Client: The target is a putative methyltransferase from Yellowstone lake phycodnavirus 2.

Target sequence: MAGYMPKSKTDKWQTPPELYNKLNSEFNFNFDPCPIEWEQGDPDGLAIDWGSSTFVNPPYSKVALWIKKSHEEWKKGKTVVMLINAITDTKAFHEYIYGQAEIRFLKGRVSFINPEEPDKKQPSPKPSMLVIFRV

Starting antibody Fv, numbered sequentially along each chain: VH: EVQLVESGGGLVQPGRSLRLSCAASGFDLIIYSMHWVRQVPGKGLEWVSGIKSYSTNTGYVKSVKGRFTISRDNAKNSLYLQMNSLRAEDTALYYCVKYNRGRRSGAGIDSWGQGTLVTVSS VL: DIQMTQSPSTLSASVGDRVTITCRASQSIDDRLAWYQQKPGKAPKFLIYKATNLGRGTPSRFSGSGDGTEFSLTISSLQPDDFATYYCLETYRLPFTFGQGTKVEIK

Predicted starting complex, target first:
Amino acid sequence: MAGYMPKSKTDKWQTPPELYNKLNSEFNFNFDPCPIEWEQGDPDGLAIDWGSSTFVNPPYSKVALWIKKSHEEWKKGKTVVMLINAITDTKAFHEYIYGQAEIRFLKGRVSFINPEEPDKKQPSPKPSMLVIFRV
Amino acid sequence: EVQLVESGGGLVQPGRSLRLSCAASGFDLIIYSMHWVRQVPGKGLEWVSGIKSYSTNTGYVKSVKGRFTISRDNAKNSLYLQMNSLRAEDTALYYCVKYNRGRRSGAGIDSWGQGTLVTVSS
Amino acid sequence: DIQMTQSPSTLSASVGDRVTITCRASQSIDDRLAWYQQKPGKAPKFLIYKATNLGRGTPSRFSGSGDGTEFSLTISSLQPDDFATYYCLETYRLPFTFGQGTKVEIK
């Protein structure tokens, strides 16, 4: 069964082009602090200033760090849009998102793309939301 | 079938501008980092500029930084290179290229266009 | 920026010869090196990725070796189709850097 092939163990998955294009038409993103094609020697996105309109699809194992950084960049006057799992019971959600960001819950399961096997889409095991820090 | 078709080259005077276009088909351009590579006829290859997948991060070779701007239009599945303040040394054949980081095809440029010639001459 | 130094610039060889081309990086690039073959009037052709892995369609007489700063491409028994110019490319980080190229010519 092909479904037994281990995932690449990647912590990052590509946003479906259709979803990204829709968001980009609204927000005109000019910055991605955690790109899928992060190369050795690229700046740590958690440690640098971001662009004025930033899209964040963070590694899911470190989402809390990216939520905090997104909030900090918003306070510097940046628009930040995050695509993350719709998990609302964490400290990071209540400290930085709840009551402060616009939230859009996505219908259905986002079919993320494994960049190493781009022909195979894989539905997220969890619901997704957009977290929008708008200036 | 992956295809990359460049256009927009030509003969221009120093100090003028050109905009190169690359129409991609057979794949969603946004999934891959896309690059421009140039080659003076009879000479070696030089990487010029790149834009990472889901684009916001770009890079440029030092000799063009501040003069050239890479961009893409995901709705048109197209890549662009705006070339301002052109110099004689920018004369080259310009290739649009696809960078693949897939496990089986490996990290590298796996698809090249045919190239569009830019000649900068008085 | 990473600098790639490729040698030799030109290599004269006969069919059947074993040839080796080298690239040296100015700093460690791990295994992030690719090799390309180019014939006149044509776009480069992908040969080797991640220093040692054959690209799809690359003949088995080609092999790559190295990691860190020193890399080589070897053709175990040169064929007529192999007379071309070869380039290495570091794919460690932007800006990517090609080697200067090695022209393999008929002796």

Consultant: Every structure and outcome here is a computed prediction, with no laboratory measurement behind it.

Client: The first mutant takes heavy Gly102 to Phe and heavy Arg103 to Glu, in CDR-H3. Both original residues graze target Glu116.

Consultant: The pair is computed to be neutral, so the starting design remains the current lead. Heavy Phe102 rests against target Pro115 and heavy Glu103 still grazes target Glu116, without net benefit.

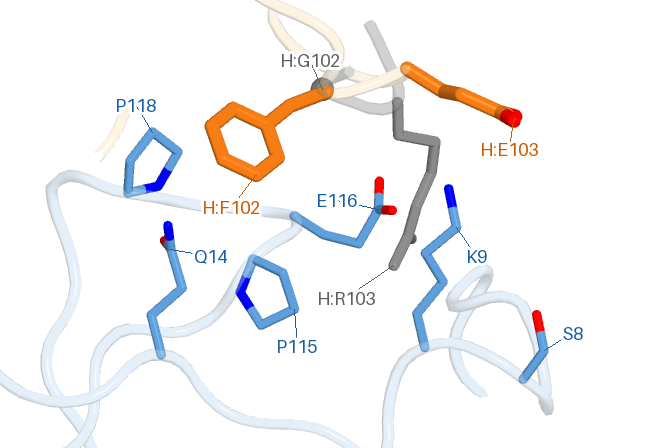
Heavy Gly102 to Phe and Arg103 to Glu near target Pro115 and Glu116, with old side chains gray, new ones orange and target residues blue. These views use one predicted model apiece and draw its polar contacts as dashes; the description keeps to bonds found in a majority of the models.

Client: What about heavy Tyr54 to Trp with light Phe96 to Trp? The CDR-H2 tyrosine lies against target Gln14, Thr15 and Tyr20, hydrogen bonding to the last two; the phenylalanine has no stable contact.

Consultant: This is computed to be unfavorable. No reliable pose emerges. Tryptophan may fit the tyrosine's site poorly, but either substitution could be responsible.

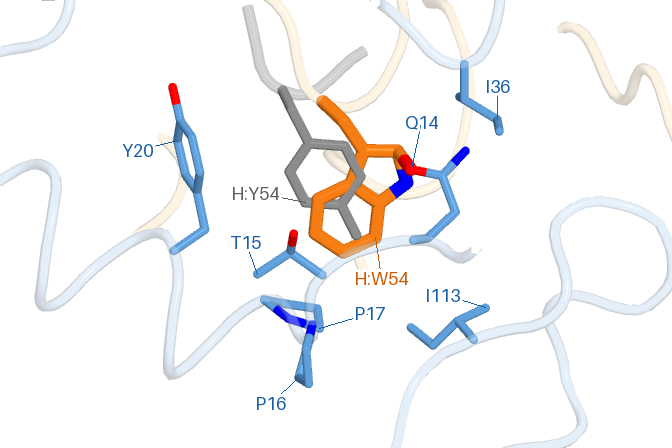
Heavy Tyr54 to Trp near target Gln14, Thr15 and Tyr20.

Client: Next are heavy Ile30 to Val, Thr58 to Ser and Arg101 to Phe. The isoleucine touches target Pro17 and Tyr20, the threonine nothing consistently, and the arginine target Ile36 and Glu37, hydrogen bonding to the former's backbone.

Consultant: Computed to be favorable, this becomes the current lead. Valine and phenylalanine keep their predecessors' packing partners, and serine stays unengaged. The arginine's hydrogen bond seems dispensable, though no single substitution can take credit.

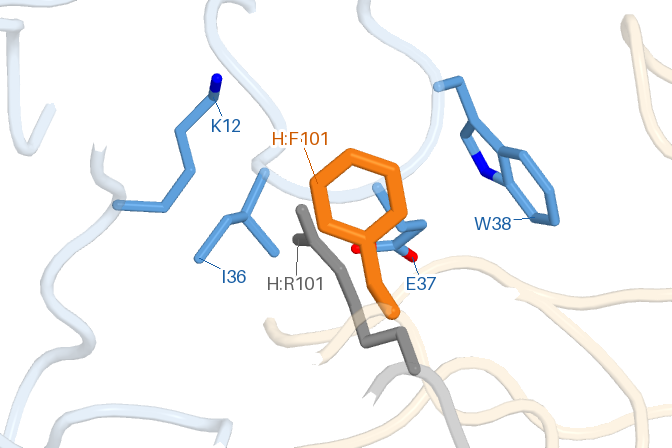
Heavy Arg101 to Phe beside target Ile36 and Glu37.

Client: And heavy Tyr32 to Val with light Arg32 to Tyr? The CDR-H1 tyrosine brushes target Pro118; the CDR-L1 arginine hydrogen bonds to target Gln40.

Consultant: Together they are computed to be favorable, and both carry forward. Neither new residue holds a contact. Heavy Lys52 gains packing against target Glu37, while salt bridges to target Glu116 and Glu117 disappear, so the contacts don't readily explain the gain.

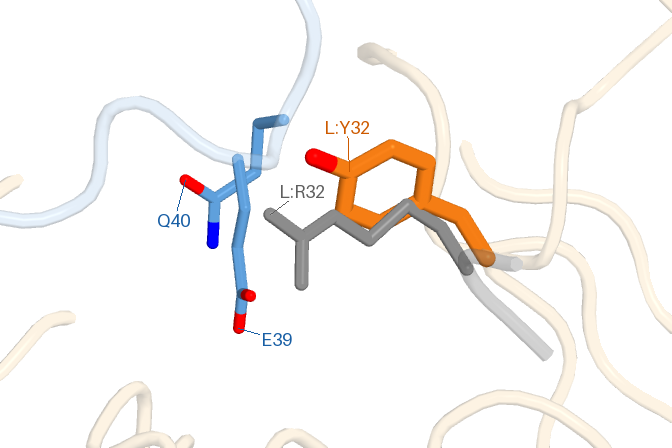
Light Arg32 to Tyr near target Glu39 and Gln40.

Client: How does heavy Asp28 to Ile fare? The aspartate, in CDR-H1, sits against target Pro17.

Consultant: It is computed to be unfavorable. Isoleucine keeps that contact, while CDR-H3 trades packing at target Pro115 for Glu116. This position may prefer a polar side chain.

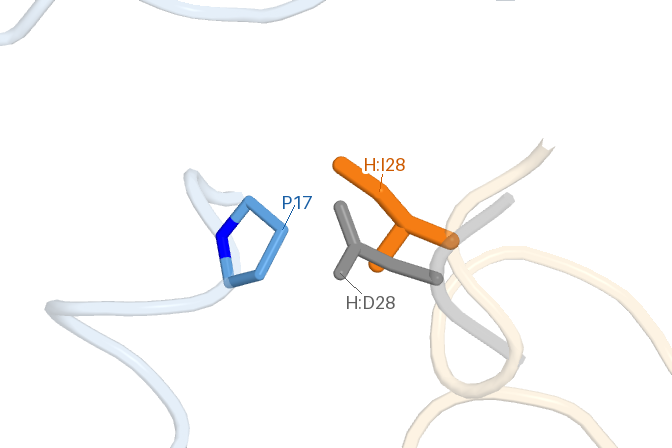
Heavy Asp28 to Ile beside target Pro17.

Client: Consider heavy Val32 to Tyr plus heavy Phe101 to Ala. The valine has no regular partner; the phenylalanine touches target Gln14, Ile36, Glu37 and Pro115.

Consultant: That mutant is computed to be unfavorable. Alanine reaches only target Glu37, and tyrosine skims target Pro115 and Pro118. Lost packing, the returning tyrosine or both could be the cause.

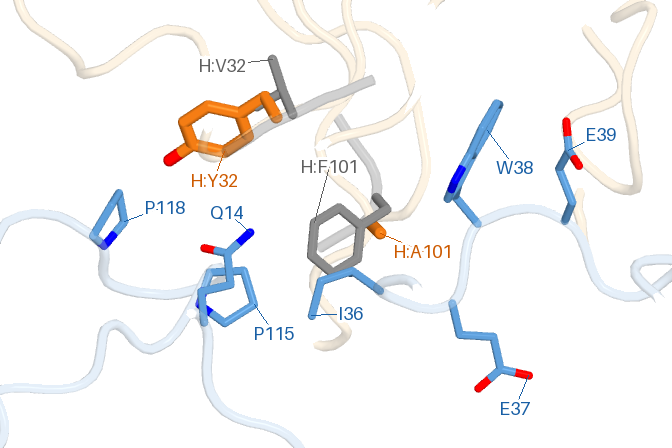
Heavy Phe101 to Ala and Val32 to Tyr near target Ile36, Glu37, Pro115 and Pro118.

Client: What of heavy Asn57 to Asp? This CDR-H2 asparagine meets target Phe31 and hydrogen bonds to the backbone of target Asp32.

Consultant: The substitution is computed to be favorable and joins the current lead. Aspartate only brushes target Asn30 and Phe31, but light Tyr32 gains a hydrogen bond to target Gln40, and light Phe96 meets target Trp38. Loosening one contact may let the light chain settle closer.

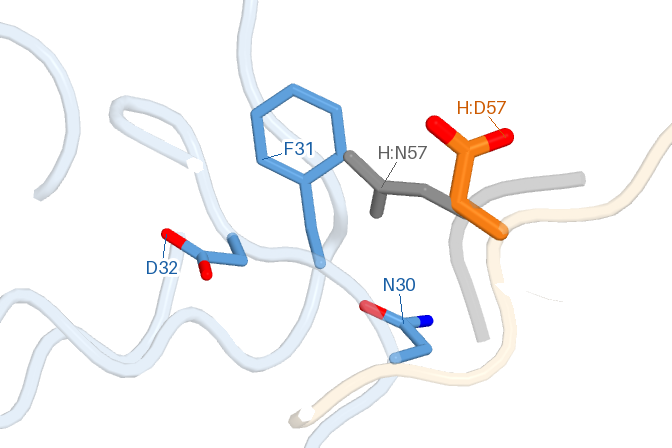
Heavy Asn57 to Asp near target Asn30, Phe31 and Asp32.

Client: Now heavy Tyr54 to Trp, heavy Arg103 to Asn and light Tyr92 to Asn. Respectively, the originals contact target Gln14, Thr15 and Tyr20; target Glu116; and target Gln40 and Gly41.

Consultant: These are computed to be strongly unfavorable, leaving no dependable pose. Both mutants containing heavy Trp54 lose ground, which casts suspicion on it without isolating it.

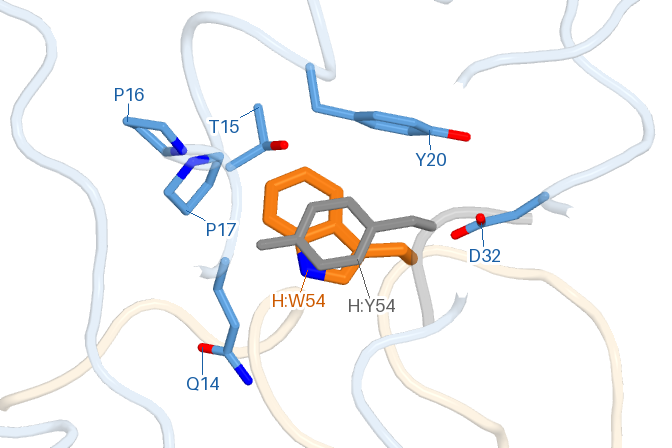
Heavy Tyr54 to Trp near target Thr15, Pro17 and Tyr20.

Client: And heavy Val32 to Tyr alone, where valine has no lasting contact?

Consultant: By itself, it is computed to be unfavorable. Tyrosine leans on target Pro118, while light Tyr32 loses its hydrogen bond to target Gln40. Bulk here may disturb how the antibody sits.

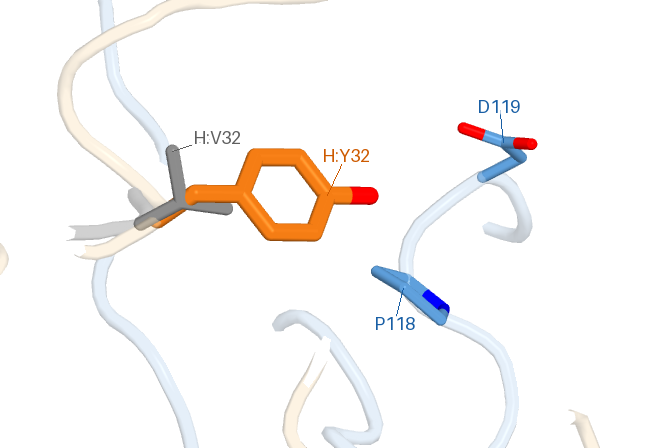
Heavy Val32 to Tyr near target Pro118 and Asp119.

Client: Heavy Ser105, in CDR-H3, lightly touches target Glu116. What does Ser105 to Asn do?

Consultant: It is computed to make little difference and isn't kept. Asparagine finds no stable partner, suggesting that faint contact matters little here.

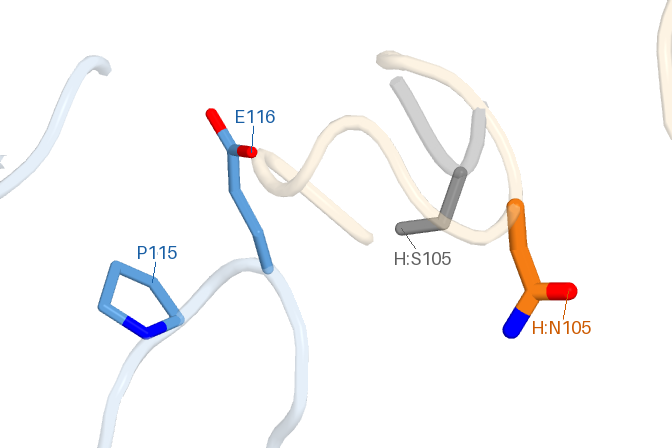
Heavy Ser105 to Asn near target Pro115 and Glu116.

Client: Take heavy Ser55 to Asn with light Tyr92 to Trp. The serine rests on target Phe31, the CDR-L3 tyrosine on target Gln40 and Gly41.

Consultant: The combination is computed to be unfavorable. Tryptophan keeps both partners, but asparagine only skims target Phe31 and nearby residues, and light Phe96 loses target Trp38. Asparagine may be too large, though the effects aren't separated.

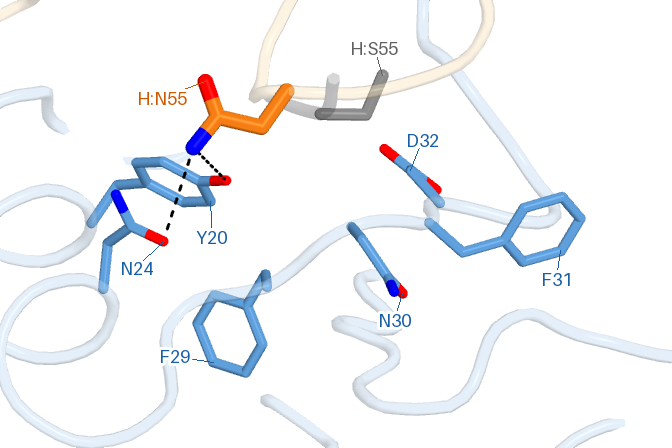
Heavy Ser55 to Asn near target Tyr20, Asn24 and Phe31.

Client: How about heavy Thr56 to Ser and Gly102 to Asn? The threonine packs against target Asn30 and hydrogen bonds to its backbone; the glycine grazes target Pro115 and Glu116.

Consultant: The computed effect is unfavorable. Asparagine hydrogen bonds to target Glu116's backbone, but serine hardly reaches target Asn30, and light Tyr32's bond to target Gln40 goes. The losses plausibly outweigh the gain.

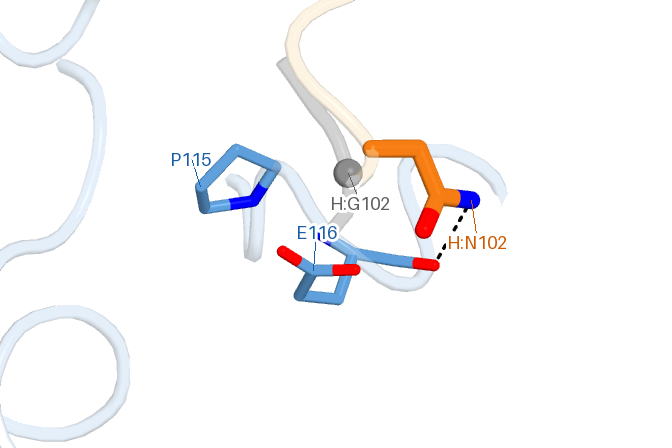
Heavy Gly102 to Asn beside target Pro115 and Glu116.

Client: At that same glycine, what about heavy Gly102 to Tyr, with light Tyr32 to Gln? The light tyrosine packs and hydrogen bonds with target Gln40.

Consultant: The current lead stays, as this is computed to be neutral. Heavy Tyr102 meets target Pro115, glutamine keeps only the packing, and light Tyr92 gains a backbone hydrogen bond with target Gly41. These changes may cancel.

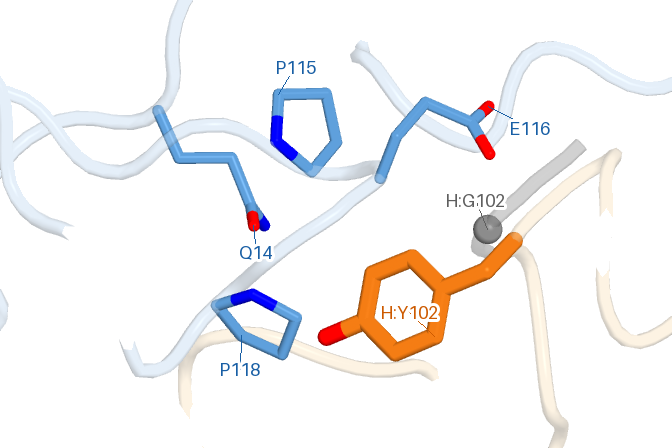
Heavy Gly102 to Tyr near target Pro115, Glu116 and Pro118.

Client: And heavy Val30 to Leu with heavy Ser55 to Asn? Valine contacts target Pro17 and Tyr20; serine contacts target Phe31.

Consultant: This pair is computed to be markedly unfavorable. Without a trustworthy pose, crowding from two larger side chains is only a guess.

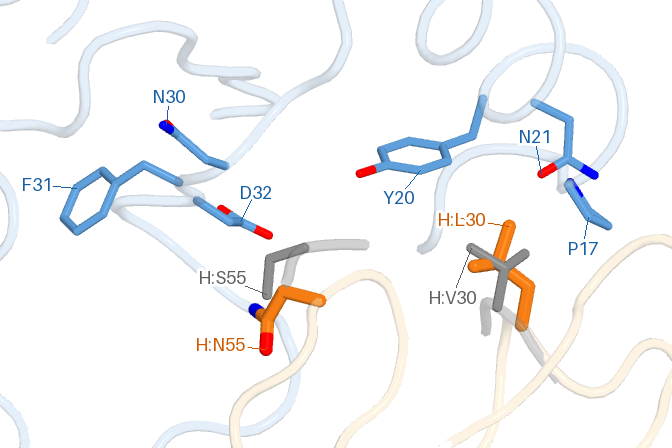
Heavy Val30 to Leu and Ser55 to Asn near target Pro17, Tyr20 and Phe31.

Client: What follows from heavy Asn100 to Gly and Arg103 to His? The asparagine has no persistent target contact; the arginine's backbone hydrogen bonds to target Glu116.

Consultant: They are computed to be highly unfavorable. The pose shifts: glycine stays unengaged, histidine merely grazes target Glu116, heavy Arg104 loses its hold there, and heavy Phe101 leaves target Ile36. Glycine's flexibility or the arginine's removal may reshape CDR-H3.

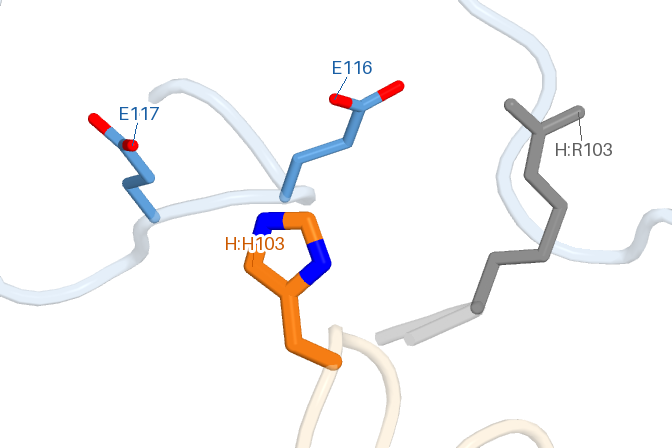
Heavy Arg103 to His near target Glu116 and Glu117, with the old binder overlaid on the new pose.

Client: What about heavy Ser55 to Leu alone, where serine meets target Phe31?

Consultant: Leucine is computed to be unfavorable. It brushes several residues without settling, and hydrogen bonds to target Asn30 and Asn21 vanish. Alongside the asparagine mutants, this suggests room for only a small residue.

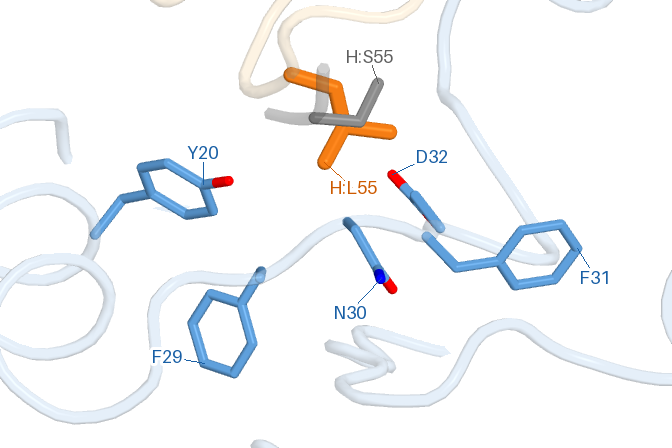
Heavy Ser55 to Leu near target Tyr20, Asn30 and Phe31.

Client: And heavy Thr56 to Pro with heavy Phe101 to Ala? Threonine hydrogen bonds to target Asn30's backbone; phenylalanine lies against target Ile36 and Glu37.

Consultant: This mutant is computed to be favorable and becomes the current lead. Proline rests on target Asn30, alanine on target Ile36. Heavy Arg103 gains a salt bridge to target Glu39, and the backbones of heavy Ser33 and light Thr91 hydrogen bond to target Glu37 and Trp38, respectively. A stiffer CDR-H2 and slimmer CDR-H3 may seat better together. Alanine's earlier setback came with heavy Tyr32, which is unfavorable alone.

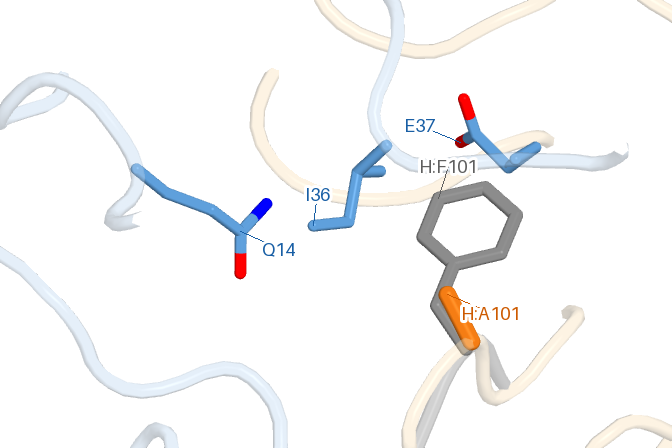
Heavy Phe101 to Ala near target Gln14, Ile36 and Glu37.

Client: Which design is best overall?

Consultant: That one, predicted to be far better than the start. It carries heavy Val30, Val32, Pro56, Asp57, Ser58 and Ala101, plus light Tyr32.

Final sequence: VH: EVQLVESGGGLVQPGRSLRLSCAASGFDLVIVSMHWVRQVPGKGLEWVSGIKSYSPDSGYVKSVKGRFTISRDNAKNSLYLQMNSLRAEDTALYYCVKYNAGRRSGAGIDSWGQGTLVTVSS VL: DIQMTQSPSTLSASVGDRVTITCRASQSIDDYLAWYQQKPGKAPKFLIYKATNLGRGTPSRFSGSGDGTEFSLTISSLQPDDFATYYCLETYRLPFTFGQGTKVEIK

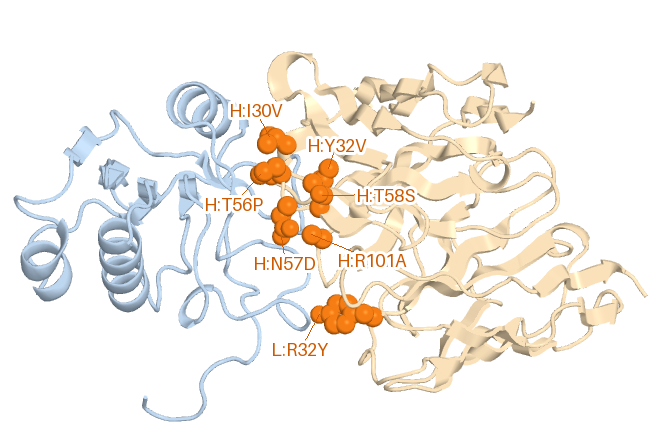
The final complex, with the target pale blue, the binder pale orange and side chains differing from the start as orange spheres.

Client: What does this target want from a binder?

Consultant: The predictions favor covering target Pro17 and Tyr20 with compact hydrophobic residues, heavy Val30 and Ile31, and the hydrogen-bonding aromatic heavy Tyr54. Target Trp38 is surrounded by heavy His35 and Tyr99 and light Leu94 and Phe96, while light Tyr92 covers target Gln40 and Gly41.

The acidic residues take positive or polar partners: heavy Lys52 for target Asp42, heavy Arg103 for target Glu39, heavy Ser33 and Ser53 for target Glu37, and the CDR-H3 backbone for target Glu116.

On the heavy chain, single substitutions support Asp28, Val32, Ser55 and Asp57, while Pro56 and Ala101 are supported only as a pair. The predictions argue against bulk at heavy 32 and 55 and, less certainly, against heavy Trp54, Leu30, or Gly100 with His103. They favor side chains that preserve the surrounding contacts over those that merely add one.